Target: a bacterial ASCH domain-containing protein.

Target sequence: MKKYPAISIVSPNGENIARGIKTIEVRSWKPTIDLNTDLVIVENEIFLRGLGQTDPNARAVAIVKIRNIREFTEDDIQAACASYWQEGYYSWELYDIRPLSTKPKVMAKRGIYEVSI

Starting nanobody, numbered sequentially along the chain: EVQLAESGGGLVEPGGSLRLSCAASGRTDSIAAMGWGRQAPGKQRELVATISNGGSTIYVDSVKGRFTISRDNAKNTVYLQMNSLKPEDTAVYYCNANLRDPDDPNAISWGQGTQVTVSS

Co-folded model of the target and the binder:
């Protein structure tokens, strides 16, 4: 059992990362973890809008690394699997994408948190 | 919150057409985009088509030229016109709404789904 930083992504975009379709994650904030560090992608079914909300039925679907963080642009929409573009977001360029076939169950939380898998 | 009500699913022969509708209600002022996803038996849900409030559309490659998404902003309703249907299009089709969120632009809410079956 090993501890990793994790981030939650609403279905189906976690699986899209695992499959290599989504290579950019988009947030209004920069990650607090170092670049080139293992990050677990947790896919949850419901968007966690409120502070402290969790989803106990989420699954870890991939481990990735972040190569670069830059401004989100309209050219990024397809790689991000995004529905729209808006100023004020950052693109997190993902690489070293390793799907997790066992998809262990985890509790999804907001922000970056720790999981043991 | 936002409630999504899909309709228009059914059984159709290959080459036929269906039109799906999805009406949003509740706190609809936060919606930035609406769209459709689908899930075939034994497969993962995939995004199919999305239309933003500004009218920009995105389609998955397998439906380009056959499916058209449109919207009626006054009714907070989106439509999916599905032409030249193939057996591979058989799936439960889910409406989605992407709600504006200050932290995450993928704040997606999903509807309950409507079955589309393309079969002889």
């Amino acid at each position: 059992m090993k501890k990793y930083p994790a981030i939650s992504i609403v279905s189906p975009n976690g699986e899209n990362i695992a499959r290599g379709i989504k290579t950019i994650e988009v947030r209004s904030w920069k990650p607090t973890i170092d670049l080139n560090t293992d990050l677990v992608i947790v896919e949850n079914e419901i968007f966690l809008r409120g502070l402290g909300q969790t989803d106990p039925n989420a699954r870890a679907v991939a481990i990735v690394k972040i190569r670069n963080i830059r401004e989100f642009t309209e050219d990024d929409i397809q790689a991000a699997c995004a529905s729209y573009w808006q100023e004020g977001y950052y693109s997190w360029e993902l690489y070293d994408i390793r799907p997790l076939s066992t998809k262990p169950k985890v509790m999804a939380k907001r922000g970056i948190y720790e999981v043991s898998i | 919150e936002v409630q999504l009500a899909e309709s228009g699913g059914g059984l159709v022969e290959p080459g036929g057409s269906l039109r799906l509708s999805c009406a949003a209600s509740g706190r609809t002022d936060s919606i930035a985009a609406m769209g459709w996803g689908r899930q075939a038996p034994g497969k993962q849900r995939e995004l199919v088509a999305t239309i933003s409030n500004g009218g920009s559309t995105i389609y998955v490659d397998s439906v380009k030229g056959r499916f058209t998404i449109s919207r009626d902003n006054a009714k907070n309703t989106v439509y999916l016109q599905m032409n030249s249907l193939k057996p591979e299009d058989t799936a439960v089709y889910y409406c989605n709404a992407n709600l504006r969120d200050p932290d995450d632009p993928n704040a997606i809410s999903w509807g309950q789904g409507t079955q589309v079956t393309v079969s002889s």

All structures and binding effects described here are computed predictions, and none has been measured.

## Round 1

Q: What happens when the starting binder takes Ala33Lys in CDR1 and Asp101Phe in CDR3?

A: Predicted affinity decreases sharply, and the starting design remains the baseline. Ala33 touches target Ser83, while Asp101 lies against target Phe47 and forms a salt bridge with target Arg49. The variant cannot be placed reliably. Phenylalanine cannot keep that charge pairing, and lysine may crowd Ser83, so either could be responsible.

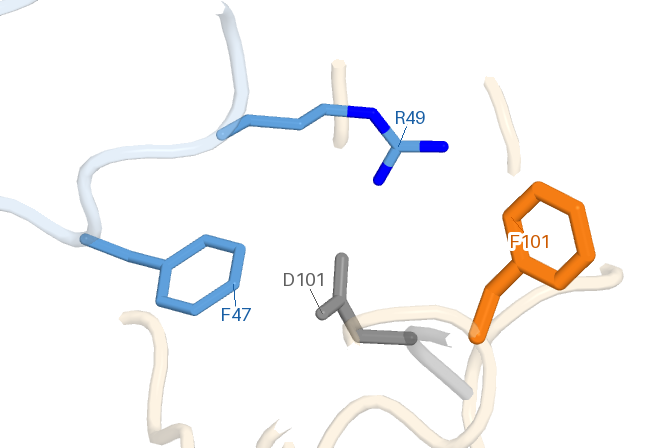
Asp101Phe beside target Phe47 and Arg49, with the old side chain gray, the new one orange and target residues blue. The close-ups each come from a single predicted structure, whose polar contacts are dashed; a bond that most other predictions lack is treated as absent in the text.

## Round 2

Q: How do the neighboring CDR3 substitutions Asp104Asn and Pro105Val fare?

A: The pair outperforms the starting design in silico and becomes the baseline. Asp104 forms a salt bridge with target Arg27 but sits near the like-charged target Glu25. Neutral asparagine gives up both the attraction and the repulsion while staying against target Arg27 and Phe47. Val105 keeps proline's contacts with target Val26, Tyr84 and Tyr89 and also reaches Phe72.

Elsewhere, binder Arg45 gains a salt bridge with target Glu45, binder Asn106 gains a hydrogen bond to the backbone of target Ala80, and binder Ala33 loosens from target Ser83. Less repulsion and a better-filled hydrophobic pocket are both plausible causes.

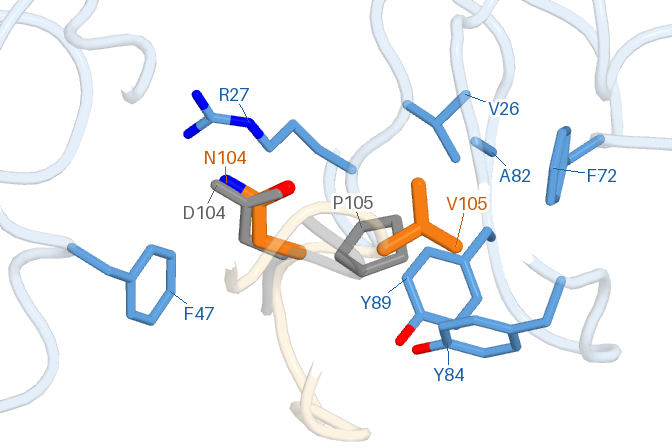
Asp104Asn and Pro105Val among target Val26, Arg27, Phe47, Phe72, Tyr84 and Tyr89.

## Round 3

Q: What follows from Thr50Asp in CDR2 together with Asn98Asp in CDR3?

A: The variant is far inferior by the score and is dropped. Thr50 only grazes target Ser83, whereas Asn98 hydrogen-bonds to it and touches target Tyr84. No dependable complex emerges. Both substitutions put negative charge near the same uncharged serine, which may be costly, and aspartate lacks asparagine's hydrogen-bond donor.

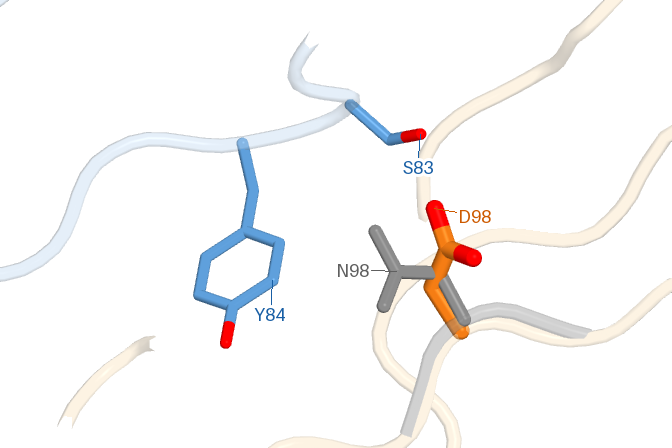
Asn98Asp near target Ser83 and Tyr84, with the variant laid onto the baseline's pose.

## Round 4

Q: How does the baseline respond to Asn98Ile and Asp101Phe, both in CDR3?

A: They are predicted to impair binding severely and are not kept. The binding mode becomes uncertain. Isoleucine has no polar side chain to bond with target Ser83, and phenylalanine again removes the salt bridge to target Arg49. Asp101Phe has now appeared in two heavy losses, which casts suspicion on it without isolating its effect.

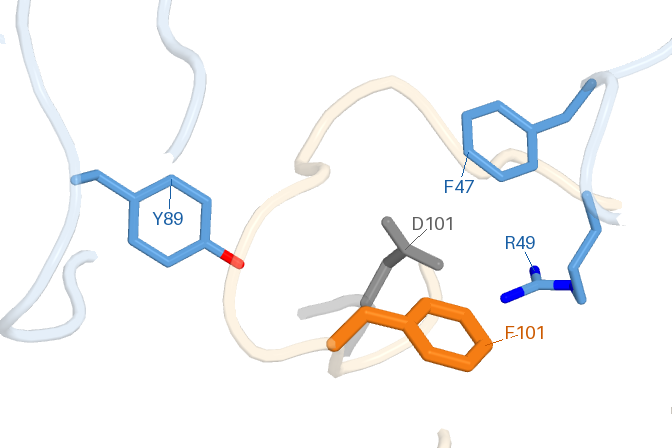
Asp101Phe near target Phe47, Arg49 and Tyr89, with the variant laid onto the baseline's pose.

## Round 5

Q: What is the effect of Leu99Trp with Ala107Gly in CDR3?

A: The design underperforms badly in silico, so the baseline stands. Leu99 brushes target Arg49 and Tyr84, and Ala107 rests its methyl group against target Phe47. The variant has no trustworthy placement. Tryptophan may be too bulky, while glycine removes the methyl and probably loosens the loop.

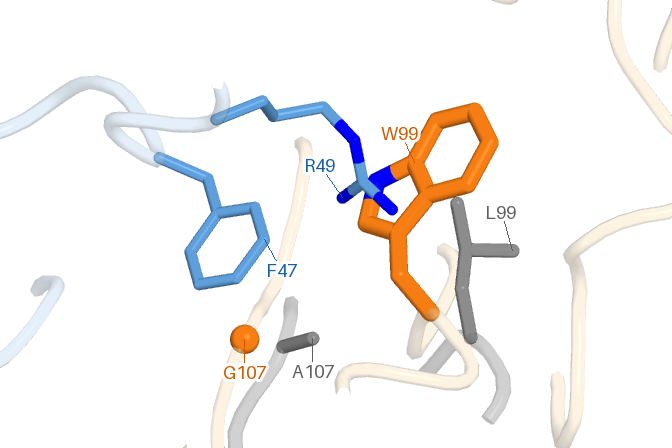
Leu99Trp and Ala107Gly near target Phe47 and Arg49.

## Round 6

Q: What do the larger CDR3 side chains of Asn104Trp and Ala107Ile do?

A: Predicted affinity decreases steeply, and both are discarded. Asn104 and Ala107 each lie against target Phe47, with Asn104 also meeting target Arg27. In the variant, Trp104 only skims this surface, Ile107 finds no lasting contact, and the binder shifts.

Binder Asp103 loses its backbone pairing with target Ser28, binder Leu47 leaves target Pro12, and binder Arg27 approaches the like-charged target Arg49. New contacts, including a salt bridge from binder Asp101 to target Arg110, evidently do not compensate. Space around Phe47 seems limited.

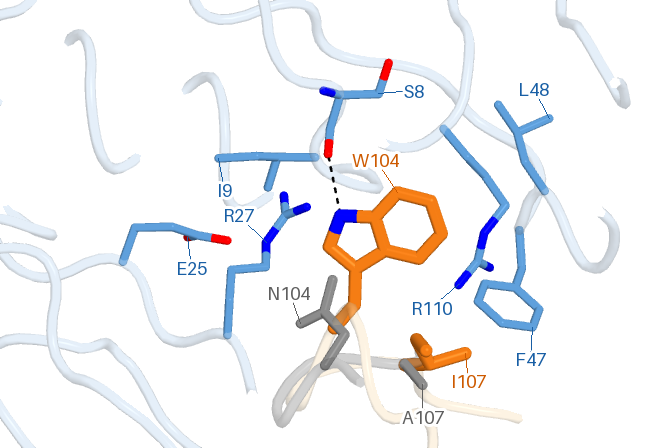
Asn104Trp and Ala107Ile with target Glu25, Arg27, Phe47 and Arg110.

## Round 7

Q: Where do Arg100Gln and Asp103Val, both in CDR3, leave the design?

A: It is far inferior to the baseline by the score and is set aside. Arg100 lies along target Tyr84. Asp103 hydrogen-bonds to target Ser28 through both backbone and side chain, and forms a salt bridge with target Arg110. The new complex is too uncertain to interpret. Valine cannot make those side-chain bonds, and the shorter glutamine may cover less of the tyrosine.

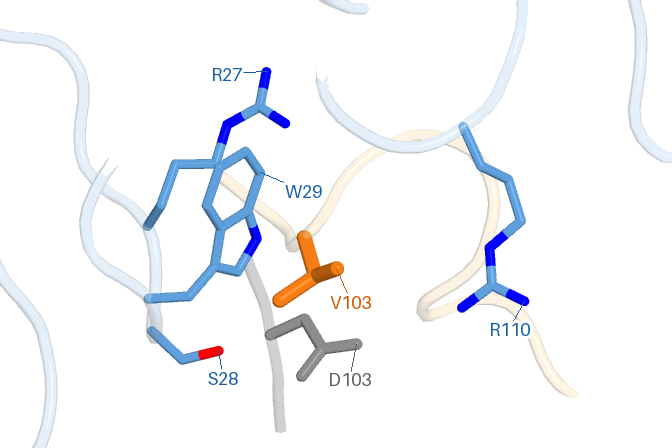
Asp103Val near target Arg27, Ser28, Trp29 and Arg110.

## Round 8

Q: What comes of the aromatic CDR3 pair Asp103Tyr and Val105Trp?

A: A large decrease in predicted affinity leaves the baseline unchanged. The variant does not settle convincingly on the target. Tyrosine removes the negative charge facing target Arg110, and tryptophan may overfill the pocket that target Val26, Phe72, Tyr84 and Tyr89 form around valine.

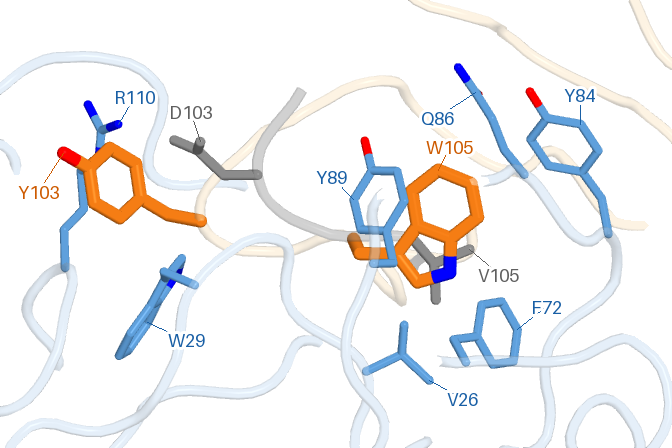
Asp103Tyr and Val105Trp among target Val26, Trp29, Phe72, Tyr84, Tyr89 and Arg110.

## Round 9

Q: How does Asp103Glu combine with Val105Pro, which restores an original CDR3 residue?

A: The combination underperforms in silico and is not carried forward. Glu103 keeps the backbone pairing with target Ser28 and the salt bridge to target Arg110, but trades the side-chain bond to Ser28 for contact with target Trp29. Pro105 falls short of target Phe72, and the bridge from binder Arg45 to target Glu45 disappears. This undoes gains from round 2, so proline is a reasonable suspect, though glutamate may contribute.

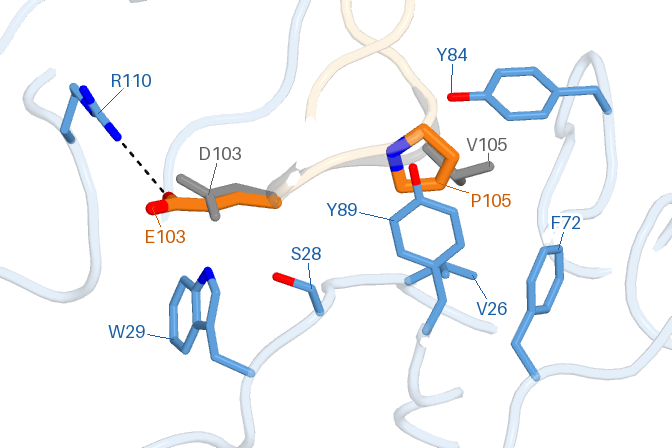
Asp103Glu and Val105Pro among target Val26, Ser28, Trp29, Phe72 and Arg110.

## Round 10

Q: What happens when CDR1 takes Ala32Leu and Ala33Leu?

A: The leucines are predicted to impair binding, and both alanines stay. Leu32 touches target Tyr84 as alanine does, and Leu33 meets target Ser83 more firmly. Binder Asp101 and Asp103 gain hydrogen bonds to target Tyr84 and Trp29, respectively, while binder Asn98 loses contact with Tyr84. These contacts do not clearly explain the decline.

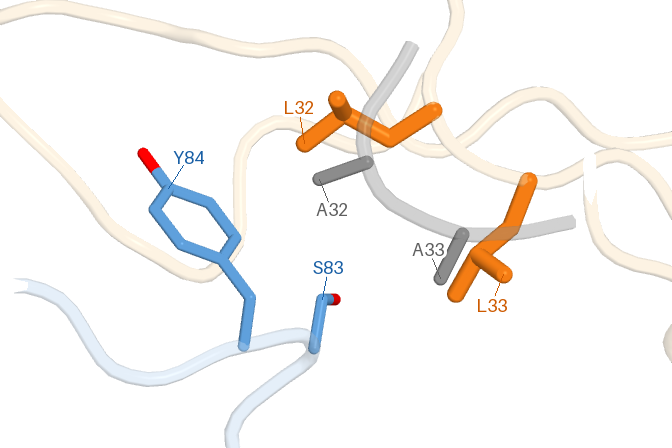
Ala32Leu and Ala33Leu beside target Ser83 and Tyr84.

## Round 11

Q: What do the smaller CDR3 side chains of Arg100Ser and Val105Ala do?

A: Predicted affinity decreases, so neither is retained. The binder adopts a different pose. Ser100 only brushes target Phe47, Tyr84 and Tyr89, where arginine sits firmly against Tyr84, and Ala105 makes no persistent contact in place of valine's hydrophobic cluster. The larger side chains probably help hold the loop in position.

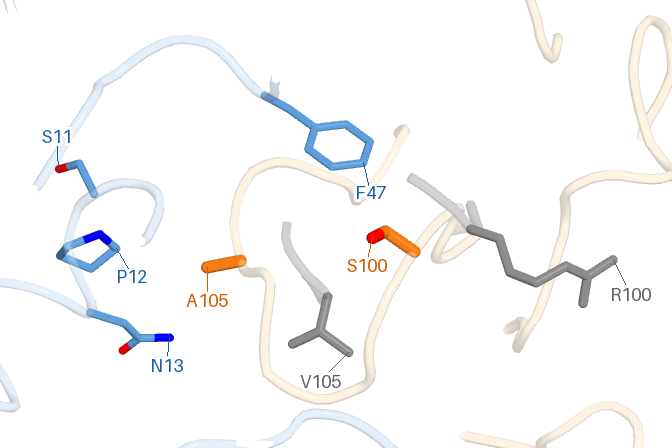
Arg100Ser and Val105Ala near target Ser11, Pro12, Asn13 and Phe47, with the baseline laid onto the new pose.

## Round 12

Q: How do Leu99Phe and Arg100Lys in CDR3 compare with the baseline?

A: They are inferior by the score and are dropped. Phe99 makes fuller contact with target Arg49 than leucine does, but Lys100 loses arginine's hold on target Tyr84. Binder Val105 also slips from target Phe72, and binder Arg45 parts from target Glu45. Lysine preserves the charge, so arginine's flat guanidinium group may be what suits the tyrosine, although Phe99 could also disturb the loop.

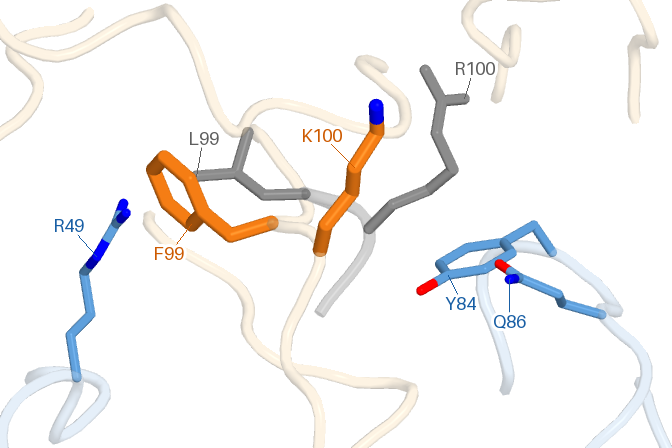
Leu99Phe and Arg100Lys near target Arg49, Tyr84 and Gln86.

## Round 13

Q: What results from adding acids to CDR3 through Arg100Asp and Asn104Asp?

A: Binding is predicted to be greatly impaired, and the baseline holds. No reliable arrangement is found. Asp100 replaces the long side chain against target Tyr84, and Asp104 presumably renews the repulsion with target Glu25. The starting design has a defined pose with Asp104, which points toward Asp100 or the accumulated negative charge in the loop.

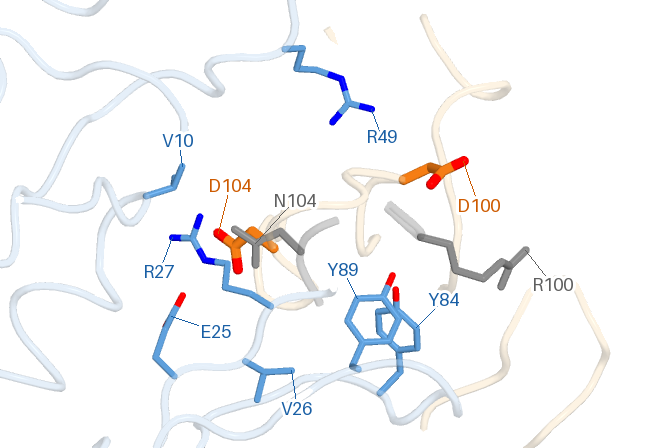
Arg100Asp and Asn104Asp among target Glu25, Arg27, Arg49, Tyr84 and Tyr89.

## Round 14

Q: What if an acid moves along CDR3, through Asp103Ser and Ala107Asp?

A: The variant underperforms by a wide margin in silico and is discarded. Its position on the target is unresolved. Serine could still hydrogen-bond to target Ser28 but cannot form a salt bridge with target Arg110. Asp107 puts a charge where a methyl group meets target Phe47, probably a poor match.

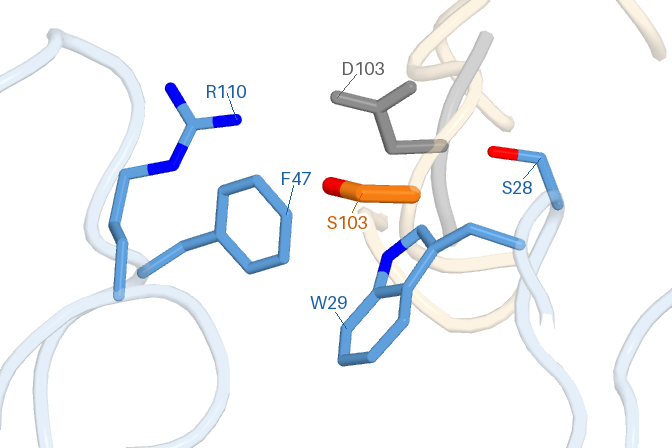
Asp103Ser near target Ser28, Trp29, Phe47 and Arg110.

## Round 15

Q: How does Arg100Lys fare alongside Asn106Pro in CDR3?

A: Predicted affinity decreases markedly, and neither substitution is kept. Arg100 contacts target Tyr84, and Asn106 hydrogen-bonds to the backbone of target Ala80, in a helix. The variant yields no credible complex. Lys100 still allows a defined pose in round 12, so suspicion falls on proline, which cannot donate a hydrogen bond and constrains the backbone.

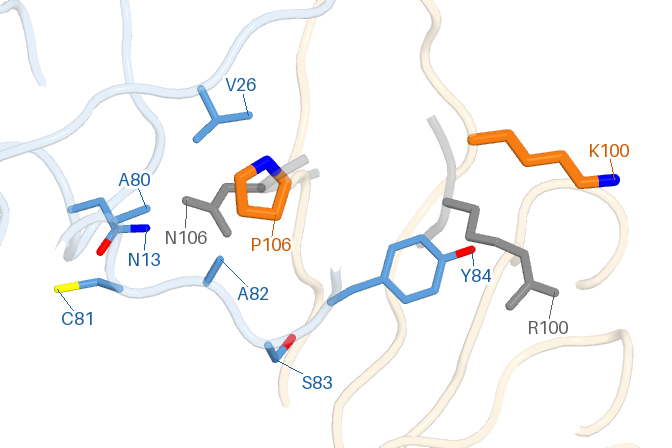
Arg100Lys and Asn106Pro near target Ala80, Cys81, Ser83 and Tyr84.

## Round 16

Q: What is the effect of Asp29Ser in CDR1 with Asp103Glu in CDR3?

A: The pair is predicted to improve binding and becomes the new baseline. Binder position 29 makes no steady contact before or after. Glu103 retains the backbone pairing with target Ser28 and the salt bridge to target Arg110 but loses the side-chain bond to Ser28. Binder Asn98 also leaves target Tyr84.

The contacts do not explain the gain, and neither substitution can be credited alone. Glutamate is at least compatible with this site, strengthening the suspicion of proline in round 9.

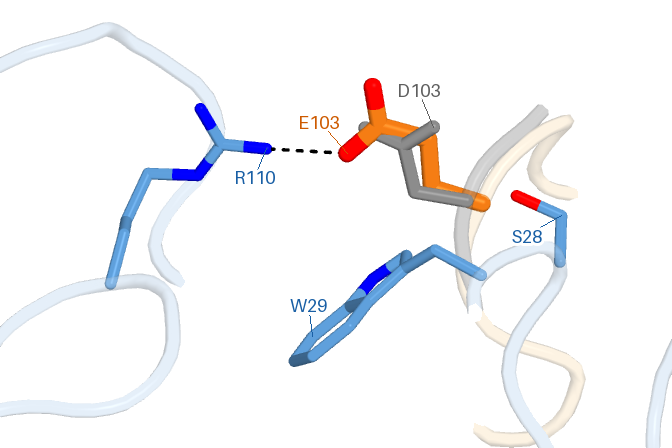
Asp103Glu beside target Ser28, Trp29 and Arg110.

## Round 17

Q: What do Glu103Tyr and Asn106Met do to this baseline's CDR3?

A: The result is far inferior by the score, so both are dropped. The variant cannot be positioned with any certainty. Tyrosine gives up the salt bridge to target Arg110, and methionine lacks the amide that can bond to the backbone of target Ala80. Either loss could loosen the loop.

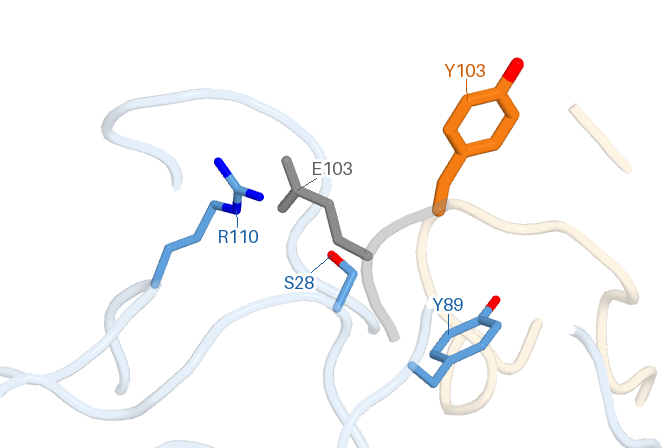
Glu103Tyr near target Ser28, Tyr89 and Arg110, with the variant laid onto the baseline's pose.

## Round 18

Q: What happens when Glu103Asp and Val105Pro restore two original CDR3 residues?

A: The variant underperforms heavily in silico, and the baseline stays. Asp103 keeps the salt bridge to target Arg110 and adds hydrogen bonds to target Ser28. Pro105 touches target Val26, Tyr84 and Tyr89 but misses Phe72 and Ala82, which valine reaches in this baseline. Binder Arg100 also loses target Tyr84. Returning to proline accompanies a decline with either acid at 103, suggesting that filling the pocket matters more than extra bonds to Ser28.

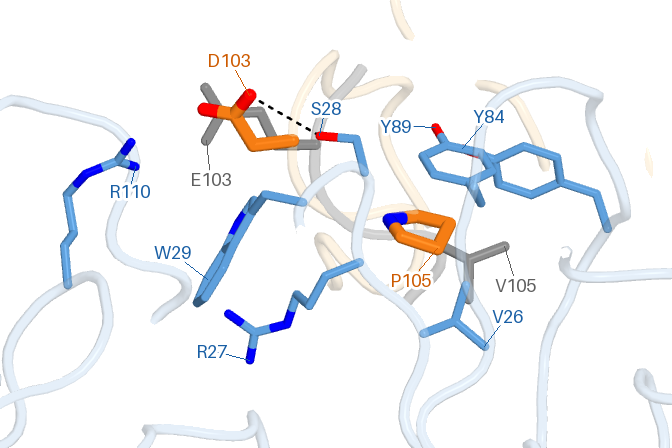
Glu103Asp and Val105Pro among target Val26, Ser28, Tyr84, Tyr89 and Arg110.

## What the predictions favor

The best design overall comes from round 16 and carries Asp29Ser, Asp103Glu, Asp104Asn and Pro105Val. It is far superior to the starting design by the score, with a confidently predicted interface.

Final sequence: EVQLAESGGGLVEPGGSLRLSCAASGRTSSIAAMGWGRQAPGKQRELVATISNGGSTIYVDSVKGRFTISRDNAKNTVYLQMNSLKPEDTAVYYCNANLRDPENVNAISWGQGTQVTVSS

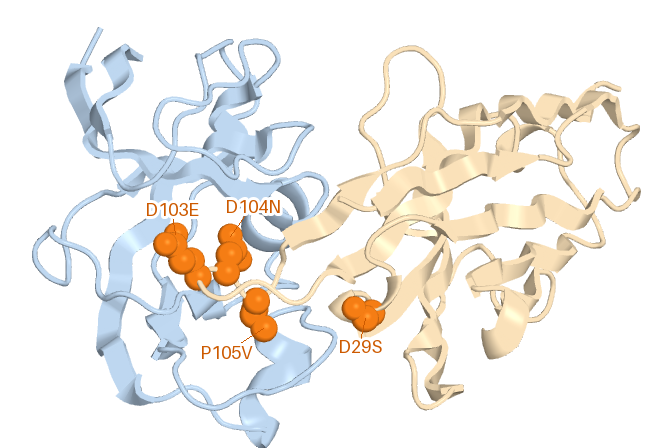
The final complex, with the target pale blue, the binder pale orange and the side chains that differ from the start as orange spheres.

CDR3 carries most of the interface. Because substitutions come in pairs, the preference at each position is an inference. The predictions favor valine at binder position 105, filling the pocket of target Val26, Phe72, Ala82, Tyr84 and Tyr89. They favor an acid at 103, facing target Arg110 while its backbone pairs with target Ser28, and neutral asparagine at 104, against target Arg27 and Phe47.

Around this core, they favor keeping binder Arg100 against target Tyr84, binder Asp101 and the small Ala107 against target Phe47, and binder Asn98 and Asn106 bonded to target Ser83 and Ala80, respectively. Binder Ala32 also meets target Tyr84, and framework Gln44, Leu47 and Trp110 add support at target Glu15 and Lys103, Pro12, and Ser11, respectively.

The predictions disfavor uncharged residues at binder positions 101 and 103, proline, alanine or tryptophan at 105, and replacement of Arg100 even by lysine. They also argue against added bulk at 32, 33, 99, 104 and 107, and against extra negative charge near target Glu25, Phe47 or Ser83.